# Exploring a nanobody interface with a HicB family protein

Target, a bacterial HicB family protein: MTNAMNYKGYFARIDFDGRDNIFVGHVLGVDDRISFHGETVTELTDDFHAAVDHYLSDCEQAGRKPQKPRQES

Starting binder, a 116-residue nanobody: EVQLVESGGGLVQAGGSLGLSCSASGLGARISLLGWYRQAPGKQREFVARIMRSGYTRYADTVKGRFTISRDNAKNTVYLQMNSLKPEDTAVYYCSSLAAYGRRYWGQGTLVTVSS

Predicted starting complex, target first:
């Protein structure tokens, strides 16, 4: 089953990081290779939201237009 | 390029306090986990504390209640407030960042010496 976390139009894929015993998420459709982490679903979700917000804030401060994820036709 | 720069290390008396900071550059929003590790002479590097982008924290048992980790995402900076310091806390303290695909970055370290 594919998990489709969605926040502000961004999606993510979730993996398990055995080195730190933590789940890692990867924000899709963004070349900056943005990740987030969590030990629980709540932590993971909150960190996903924080990662997207951090990316958007970083783009605004740098004067860069944020990449928008492609919508499948 | 990618740099992690620690500051705030020094000599302090037992029972004292010291604040460390670490500025991360070159990664921008790719930084996810920020944390502190330490290495005493002749020992392996050990985990001290980590903080997620969202603010969730985890501490080693040996420092719980004495150390506080915090971060500023806009500045990509992590802080470690160390209180009630003991001689056993003497070590080189390393800032660490975990980015995408498990790439971990390390600073050069800052020495903390706690005298009795």
């Amino acid at each position: 089953m594919t998990n489709a976390m969605n926040y502000k139009g961004y999606f993510a894929r979730i993996d398990f990081d055995g080195r730190d015993n933590i789940f890692v998420g990867h924000v899709l459709g963004v070349d900056d290779r943005i990740s987030f982490h969590g030990e629980t679903v709540t932590e993971l979700t909150d960190d996903f939201h924080a990662a997207v917000d951090h990316y958007l804030s970083d783009c605004e401060q740098a004067g860069r237009k944020p990449q928008k994820p492609r919508q499948e036709s | 390029e990618v740099q992690l720069v620690e500051s705030g290390g020094g000599l302090v008396q037992a029972g004292g306090s010291l604040g460390l900071s670490c500025s991360a550059s070159g990664l921008g929003a790719r930084i996810s986990l920020l944390g502190w590790y330490r290495q005493a002479p002749g020992k392996q590097r050990e985990f001290v504390a980590r903080i997620m982008r969202s603010g969730y924290t985890r501490y080693a048992d040996t420092v719980k209640g004495r150390f506080t980790i915090s971060r500023d995402n806009a500045k990509n900076t992590v802080y470690l407030q160390m209180n009630s310091l003991k001689p056993e806390d003497t070590a080189v303290y390393y800032c660490s960042s975990l980015a995408a695909y498990g790439r971990r970055y390390w600073g050069q370290g800052t020495l903390v010496t706690v005298s009795s």

The site spans a helix running from target Thr42 to Asp58, strands carrying His26, Ser35 and His37, and nearby loops. It is rich in acidic side chains. Nanobody residues are numbered sequentially, and each trial alters the parent sequence, meaning the best design so far. All structures and effects on binding here are a model's predictions, not measurements.

## Trial 1: Gly28Lys and Arg53Val

The Gly28Lys/Arg53Val variant shows essentially unchanged predicted binding. In CDR1, Lys28 reaches target Asp32 and Arg33. In CDR2, Val53 still touches target Ala50 but gives up arginine's contacts with Ser35, Ala51 and His54. The pose shifts, and gains may offset losses. The parent stays.

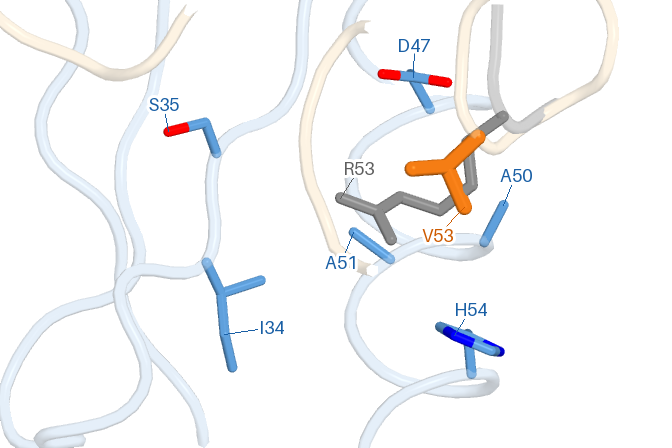
Arg53Val near target Ala50 and His54, with the old side chain gray, the new one orange and target residues blue. Here and below, any dashes link polar atoms that lie close in one sampled model; a bond that most other predictions lack is treated as absent in the text.

## Trial 2: Ala99Gly and Tyr101Gly

The Ala99Gly/Tyr101Gly variant's modelled affinity stays level with the parent's. Both positions lie in CDR3. Residue 99 only grazes the target either way, but removing Tyr101 sacrifices packing against target His26 and Arg33. Those contacts apparently add little here. Neither change is kept.

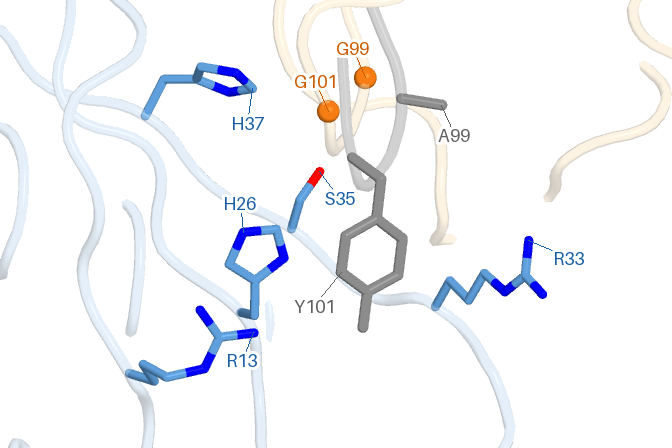
Tyr101Gly and Ala99Gly near target His26, Arg33 and Ser35.

## Trial 3: Tyr56Trp

Once Tyr56Trp is in the sequence, predicted affinity is about the same. Like tyrosine, this CDR2 tryptophan rests on target Glu43 and hydrogen-bonds to Asp46. Either ring seems able to do the job, and Tyr56 remains.

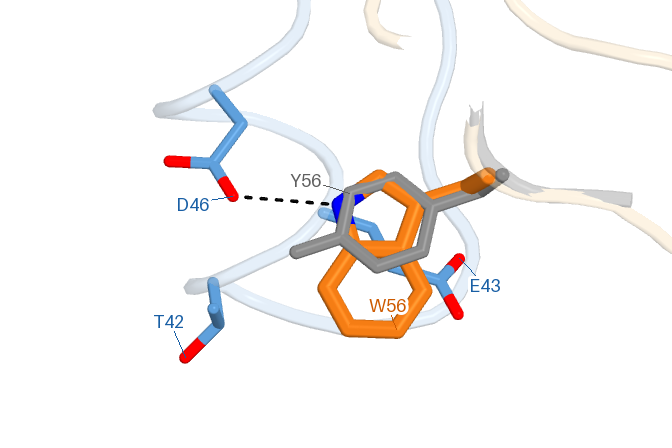
Tyr56Trp beside target Glu43 and Asp46.

## Trial 4: Arg30Ile

The Arg30Ile variant shows little difference in computed binding. Arg30 in CDR1 lies against target Asp32, close to the like charge of Arg33. Isoleucine packs on Arg33 instead. Removing the possible repulsion is not enough to displace the parent.

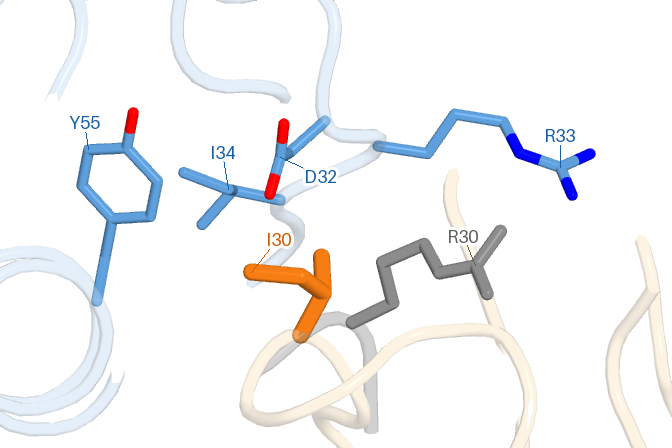
Arg30Ile beside target Asp32 and Arg33.

## Trial 5: Ala29Ser

The Ala29Ser variant's expected affinity roughly matches the parent's. Ala29 in CDR1 touches target His54, Tyr55 and Asp58, while the more polar serine keeps only His54. Framework Asn73 and Asn76 also lose hold of His54, suggesting that these contacts matter little. Alanine stays.

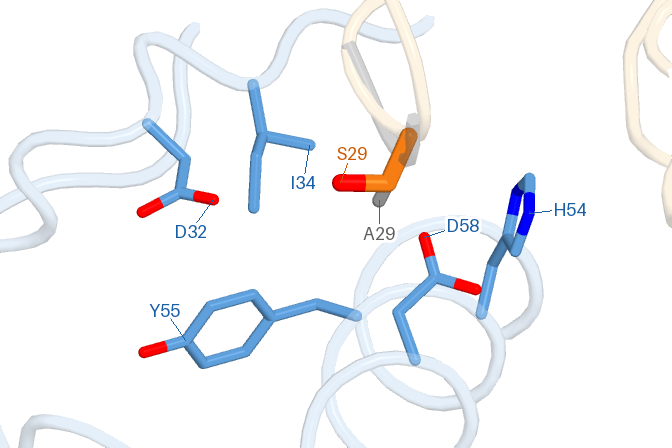
Ala29Ser near target His54, Tyr55 and Asp58.

## Trial 6: Ile31Asp and Ala99Ile

With Ile31Asp and Ala99Ile in place, affinity is predicted to hold steady. Residue 31 in CDR1 and residue 99 barely reach the target before or after. Elsewhere, the binder gains hydrogen bonds to target Asp20 and loses contacts with His54, perhaps an even trade. The pair is dropped.

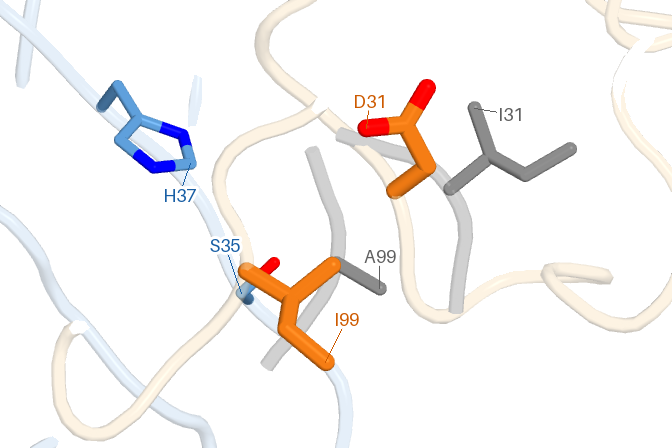
Ile31Asp and Ala99Ile near target Ser35 and His37.

## Trial 7: Ser32Leu and Ser54Asn

The Ser32Leu/Ser54Asn variant shows about the same predicted binding. In CDR1, Leu32 cannot make serine's hydrogen bond to target His37. In CDR2, Ser54 hydrogen-bonds to target Asp47, whereas Asn54 finds no steady partner. New contacts with target Asp20 and Ile22 may compensate. Both serines stay.

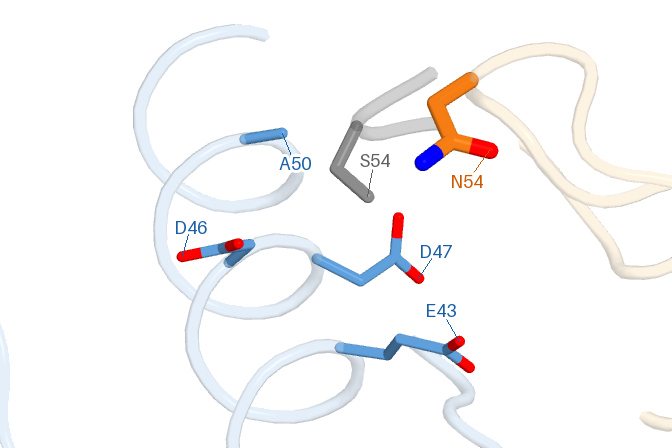
Ser54Asn near target Asp46 and Asp47.

## Trial 8: Ala29Met

The Ala29Met variant's computed affinity stays near the parent's. Methionine meets the same target residues as alanine: His54, Tyr55 and Asp58. Its extra length brings no new partner, and it is not adopted.

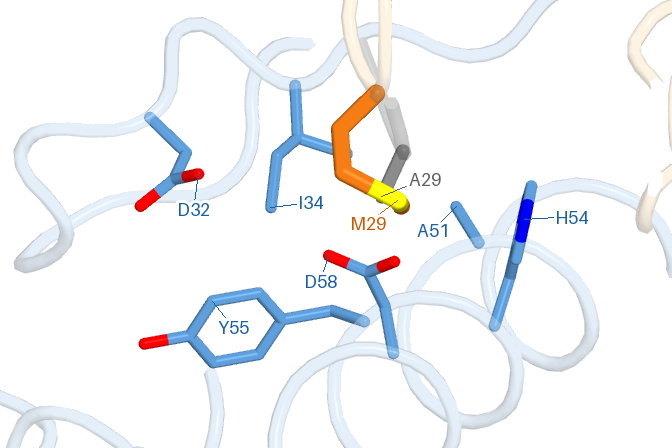
Ala29Met beside target His54, Tyr55 and Asp58.

## Trial 9: Arg30Asp and Arg53Ile

Once Arg30Asp and Arg53Ile are in the sequence, predicted affinity is higher. Asp30 only brushes target Ser35, but it removes a positive charge near Arg33. Ile53 gives up arginine's side-chain hydrogen bonds while keeping the backbone bond to target Asp47 and the packing on Ala50, Ala51 and His54.

Isoleucine plausibly suits this largely nonpolar patch, covering more of it than valine does. Binder Ser32 and Leu98 also gain hydrogen bonds to target Ser35 and His37, respectively. The credit cannot be divided, and both changes enter the parent.

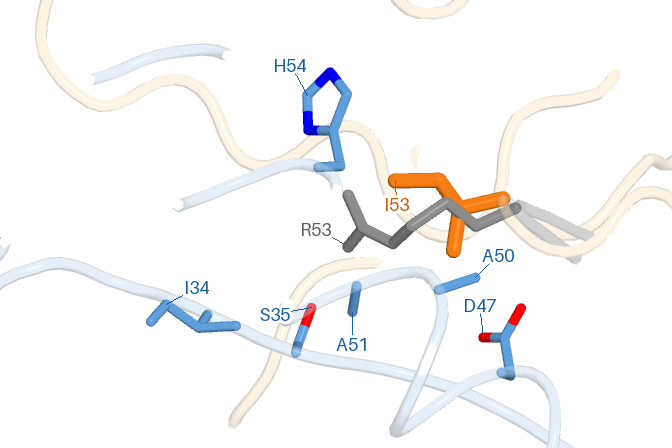
Arg53Ile against target Ala50, Ala51 and His54.

## Trial 10: Ala29Phe and Gly102His

The Ala29Phe/Gly102His variant shows better predicted binding. In the current parent, Ala29 scarcely touches the target. Phe29 packs among target Asp32, Ile34, His54, Tyr55 and Asp58, so its broad ring seems to fill the space between loop and helix. Binder residues 29 and 30 also form backbone-to-backbone hydrogen bonds with target Ser35 and Arg33.

In CDR3, His102 replaces glycine's backbone bond to target Arg19 with packing and a hydrogen bond to Asp17. Either change could contribute, and both are carried forward.

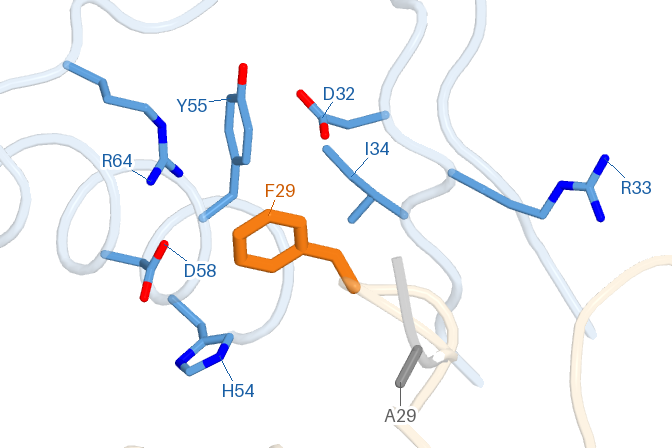
Ala29Phe among target Ile34, His54 and Tyr55, with the old binder laid onto the new pose.

## Trial 11: Phe29Glu and Ala100Glu

The Phe29Glu/Ala100Glu variant's modelled affinity sinks below the parent's. Glu29 forms a salt bridge with target Arg64, but sits near acidic Asp32 and Asp58 and loses the His54 contact and the backbone bond to Ser35. In CDR3, Glu100 gains a hydrogen bond to target His26 as Tyr101 loses one. Repulsion and poorer packing at 29 are plausible causes, though the pair is not separated. Both changes are discarded.

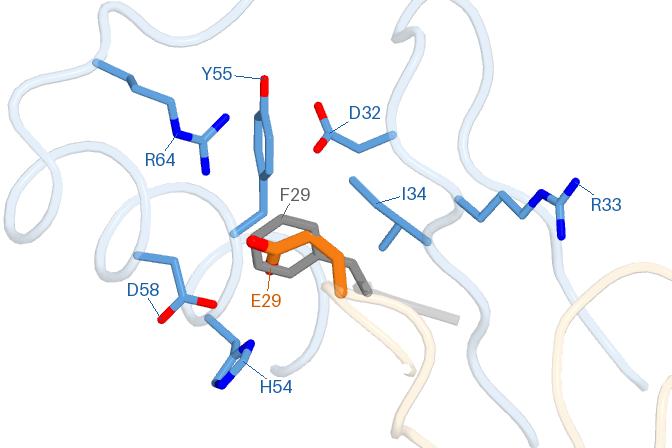
Phe29Glu near target Asp32, Asp58 and Arg64.

## Trial 12: Ser54Ile

With Ser54Ile in the sequence, predicted affinity is far lower. Isoleucine adds packing on target Asp46 and Ala50 but has no hydroxyl to bond with Asp47. Neighboring Ile53 loses its backbone bond to Asp47 too. A branched hydrophobe against this carboxylate probably unsettles the loop, although asparagine was tolerated alongside Ser32Leu in the earlier parent. Ser54 stays.

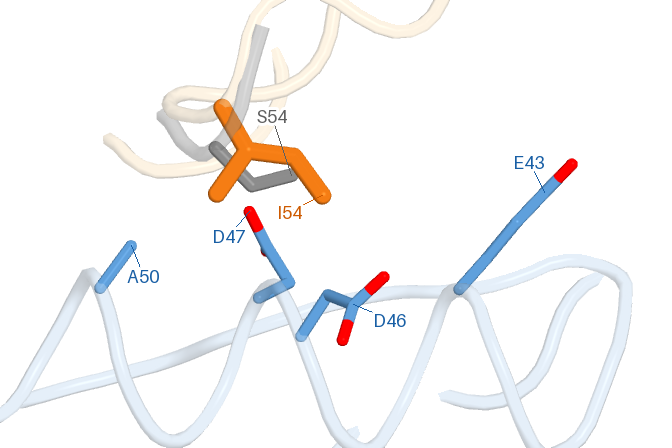
Ser54Ile beside target Asp46, Asp47 and Ala50.

## Trial 13: Asp30Ser and Ile53Arg

The Asp30Ser/Ile53Arg variant shows much poorer computed binding. Ser30 keeps the backbone bond to target Arg33 but loses aspartate's packing and complementary charge there. Arg53 recovers hydrogen bonds to target Ser35 and His54, yet no longer packs on His54. The result supports the Asp30/Ile53 pair, which is retained, without showing which member matters more.

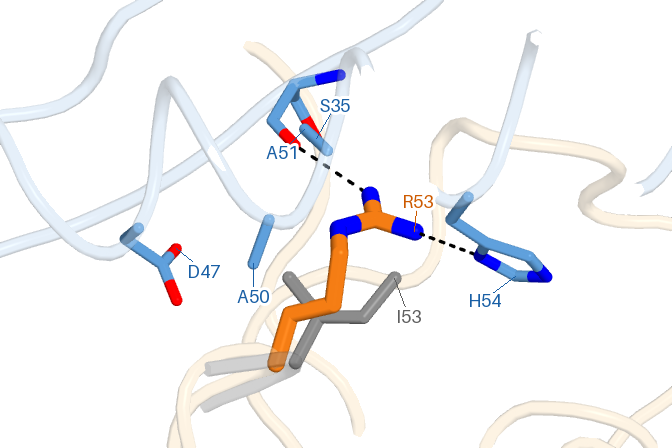
Ile53Arg near target Ser35, Ala50 and His54.

## Trial 14: Leu33Val

The Leu33Val variant's expected affinity falls below the parent's. Both CDR1 side chains pack on target His37, while binder Met52 loses its contact with target Asp47. The shorter valine may support its neighbors less well, but the contacts offer no clear explanation. Leucine remains.

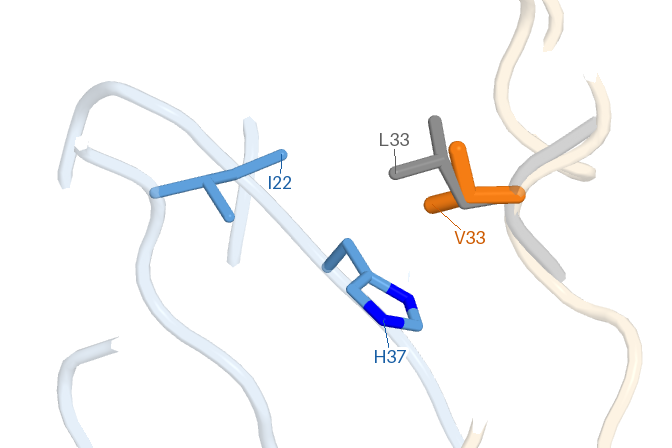
Leu33Val near target Ile22 and His37.

## Trial 15: Phe29Leu

Once Phe29Leu is in the sequence, predicted affinity is lower. Leucine still reaches target Asp32, Tyr55 and Asp58 but loses Ile34, His54 and the backbone bond to Ser35. This single change shows that Phe29 contributes in its own right, probably because a flat ring fills the site better than an aliphatic chain. Phenylalanine is kept.

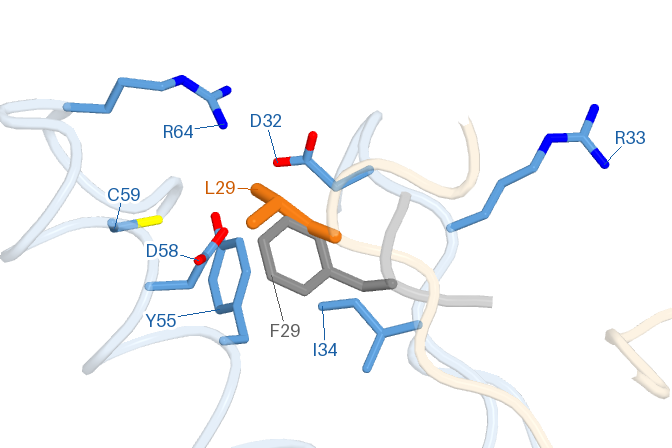
Phe29Leu among target Asp32, Ile34, Tyr55 and Asp58.

## Trial 16: Met52Leu

The Met52Leu variant shows better modelled binding. Leucine in CDR2 keeps methionine's packing on target His37 and Asp47 and lets go of Gly38. Binder Ser32 exchanges hydrogen bonds to the target backbone at Ser35 and Phe36 for one to Asp47. That Asp47 bond also appears in poorer variants, so it cannot explain the gain alone. The less flexible leucine may simply fit more neatly, and it joins the parent.

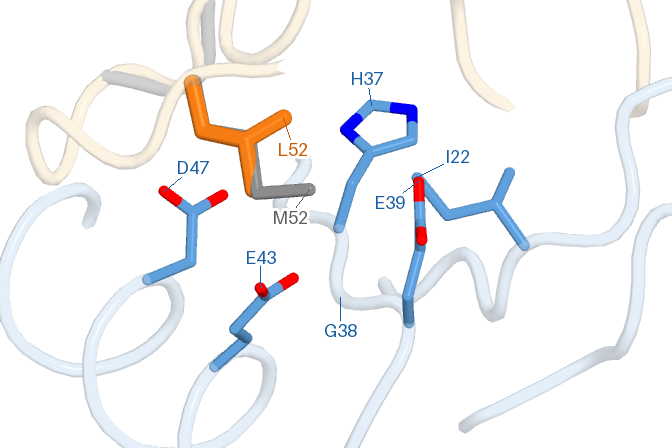
Met52Leu near target His37, Gly38 and Asp47.

## The resulting design

The best design carries Ala29Phe, Arg30Asp, Met52Leu, Arg53Ile and Gly102His. Its predicted binding is far better than the starting nanobody's, and its interface is modelled with confidence.

Final sequence: EVQLVESGGGLVQAGGSLGLSCSASGLGFDISLLGWYRQAPGKQREFVARILISGYTRYADTVKGRFTISRDNAKNTVYLQMNSLKPEDTAVYYCSSLAAYHRRYWGQGTLVTVSS

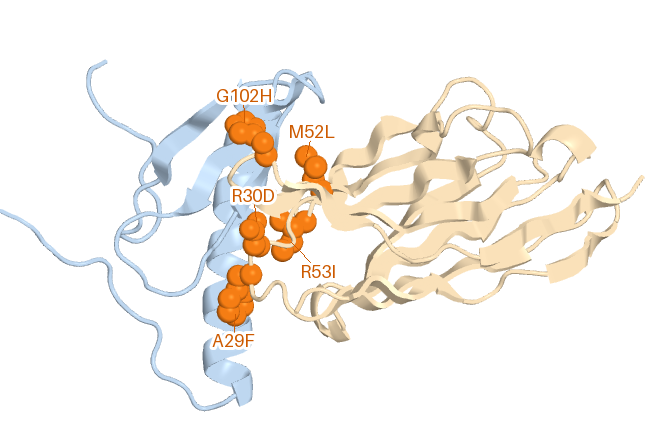
The final complex, with the target pale blue, the binder pale orange and side chains that differ from the start as orange spheres.

## What this target wants from a binder

The predictions favor close hydrophobic packing supported by well-placed hydrogen bonds. Binder position 29 prefers an aromatic ring between target Ile34 and the helix residues His54 and Tyr55. Leucines at 33 and 52 suit target His37, and a small hydroxyl side chain at 54 suits Asp47. Ile53 on target Ala50 and Ala51 is favored together with Asp30 beside Arg33. His102 reaches target Asp15 and Asp17, though its own contribution is not isolated.

Around this core, binder Arg50, Arg58 and Arg104 form salt bridges with target acids, but their importance is untested. Position 56 accepts tyrosine or tryptophan, and positions 31, 99 and 101 appear tolerant in the starting design.

The predictions argue against a bulky hydrophobe at 54, a shorter side chain at 33, leucine in place of Phe29, and the pairs Glu29/Glu100 and Ser30/Arg53. An added salt bridge or hydrogen bond does not by itself improve computed binding when it displaces good packing.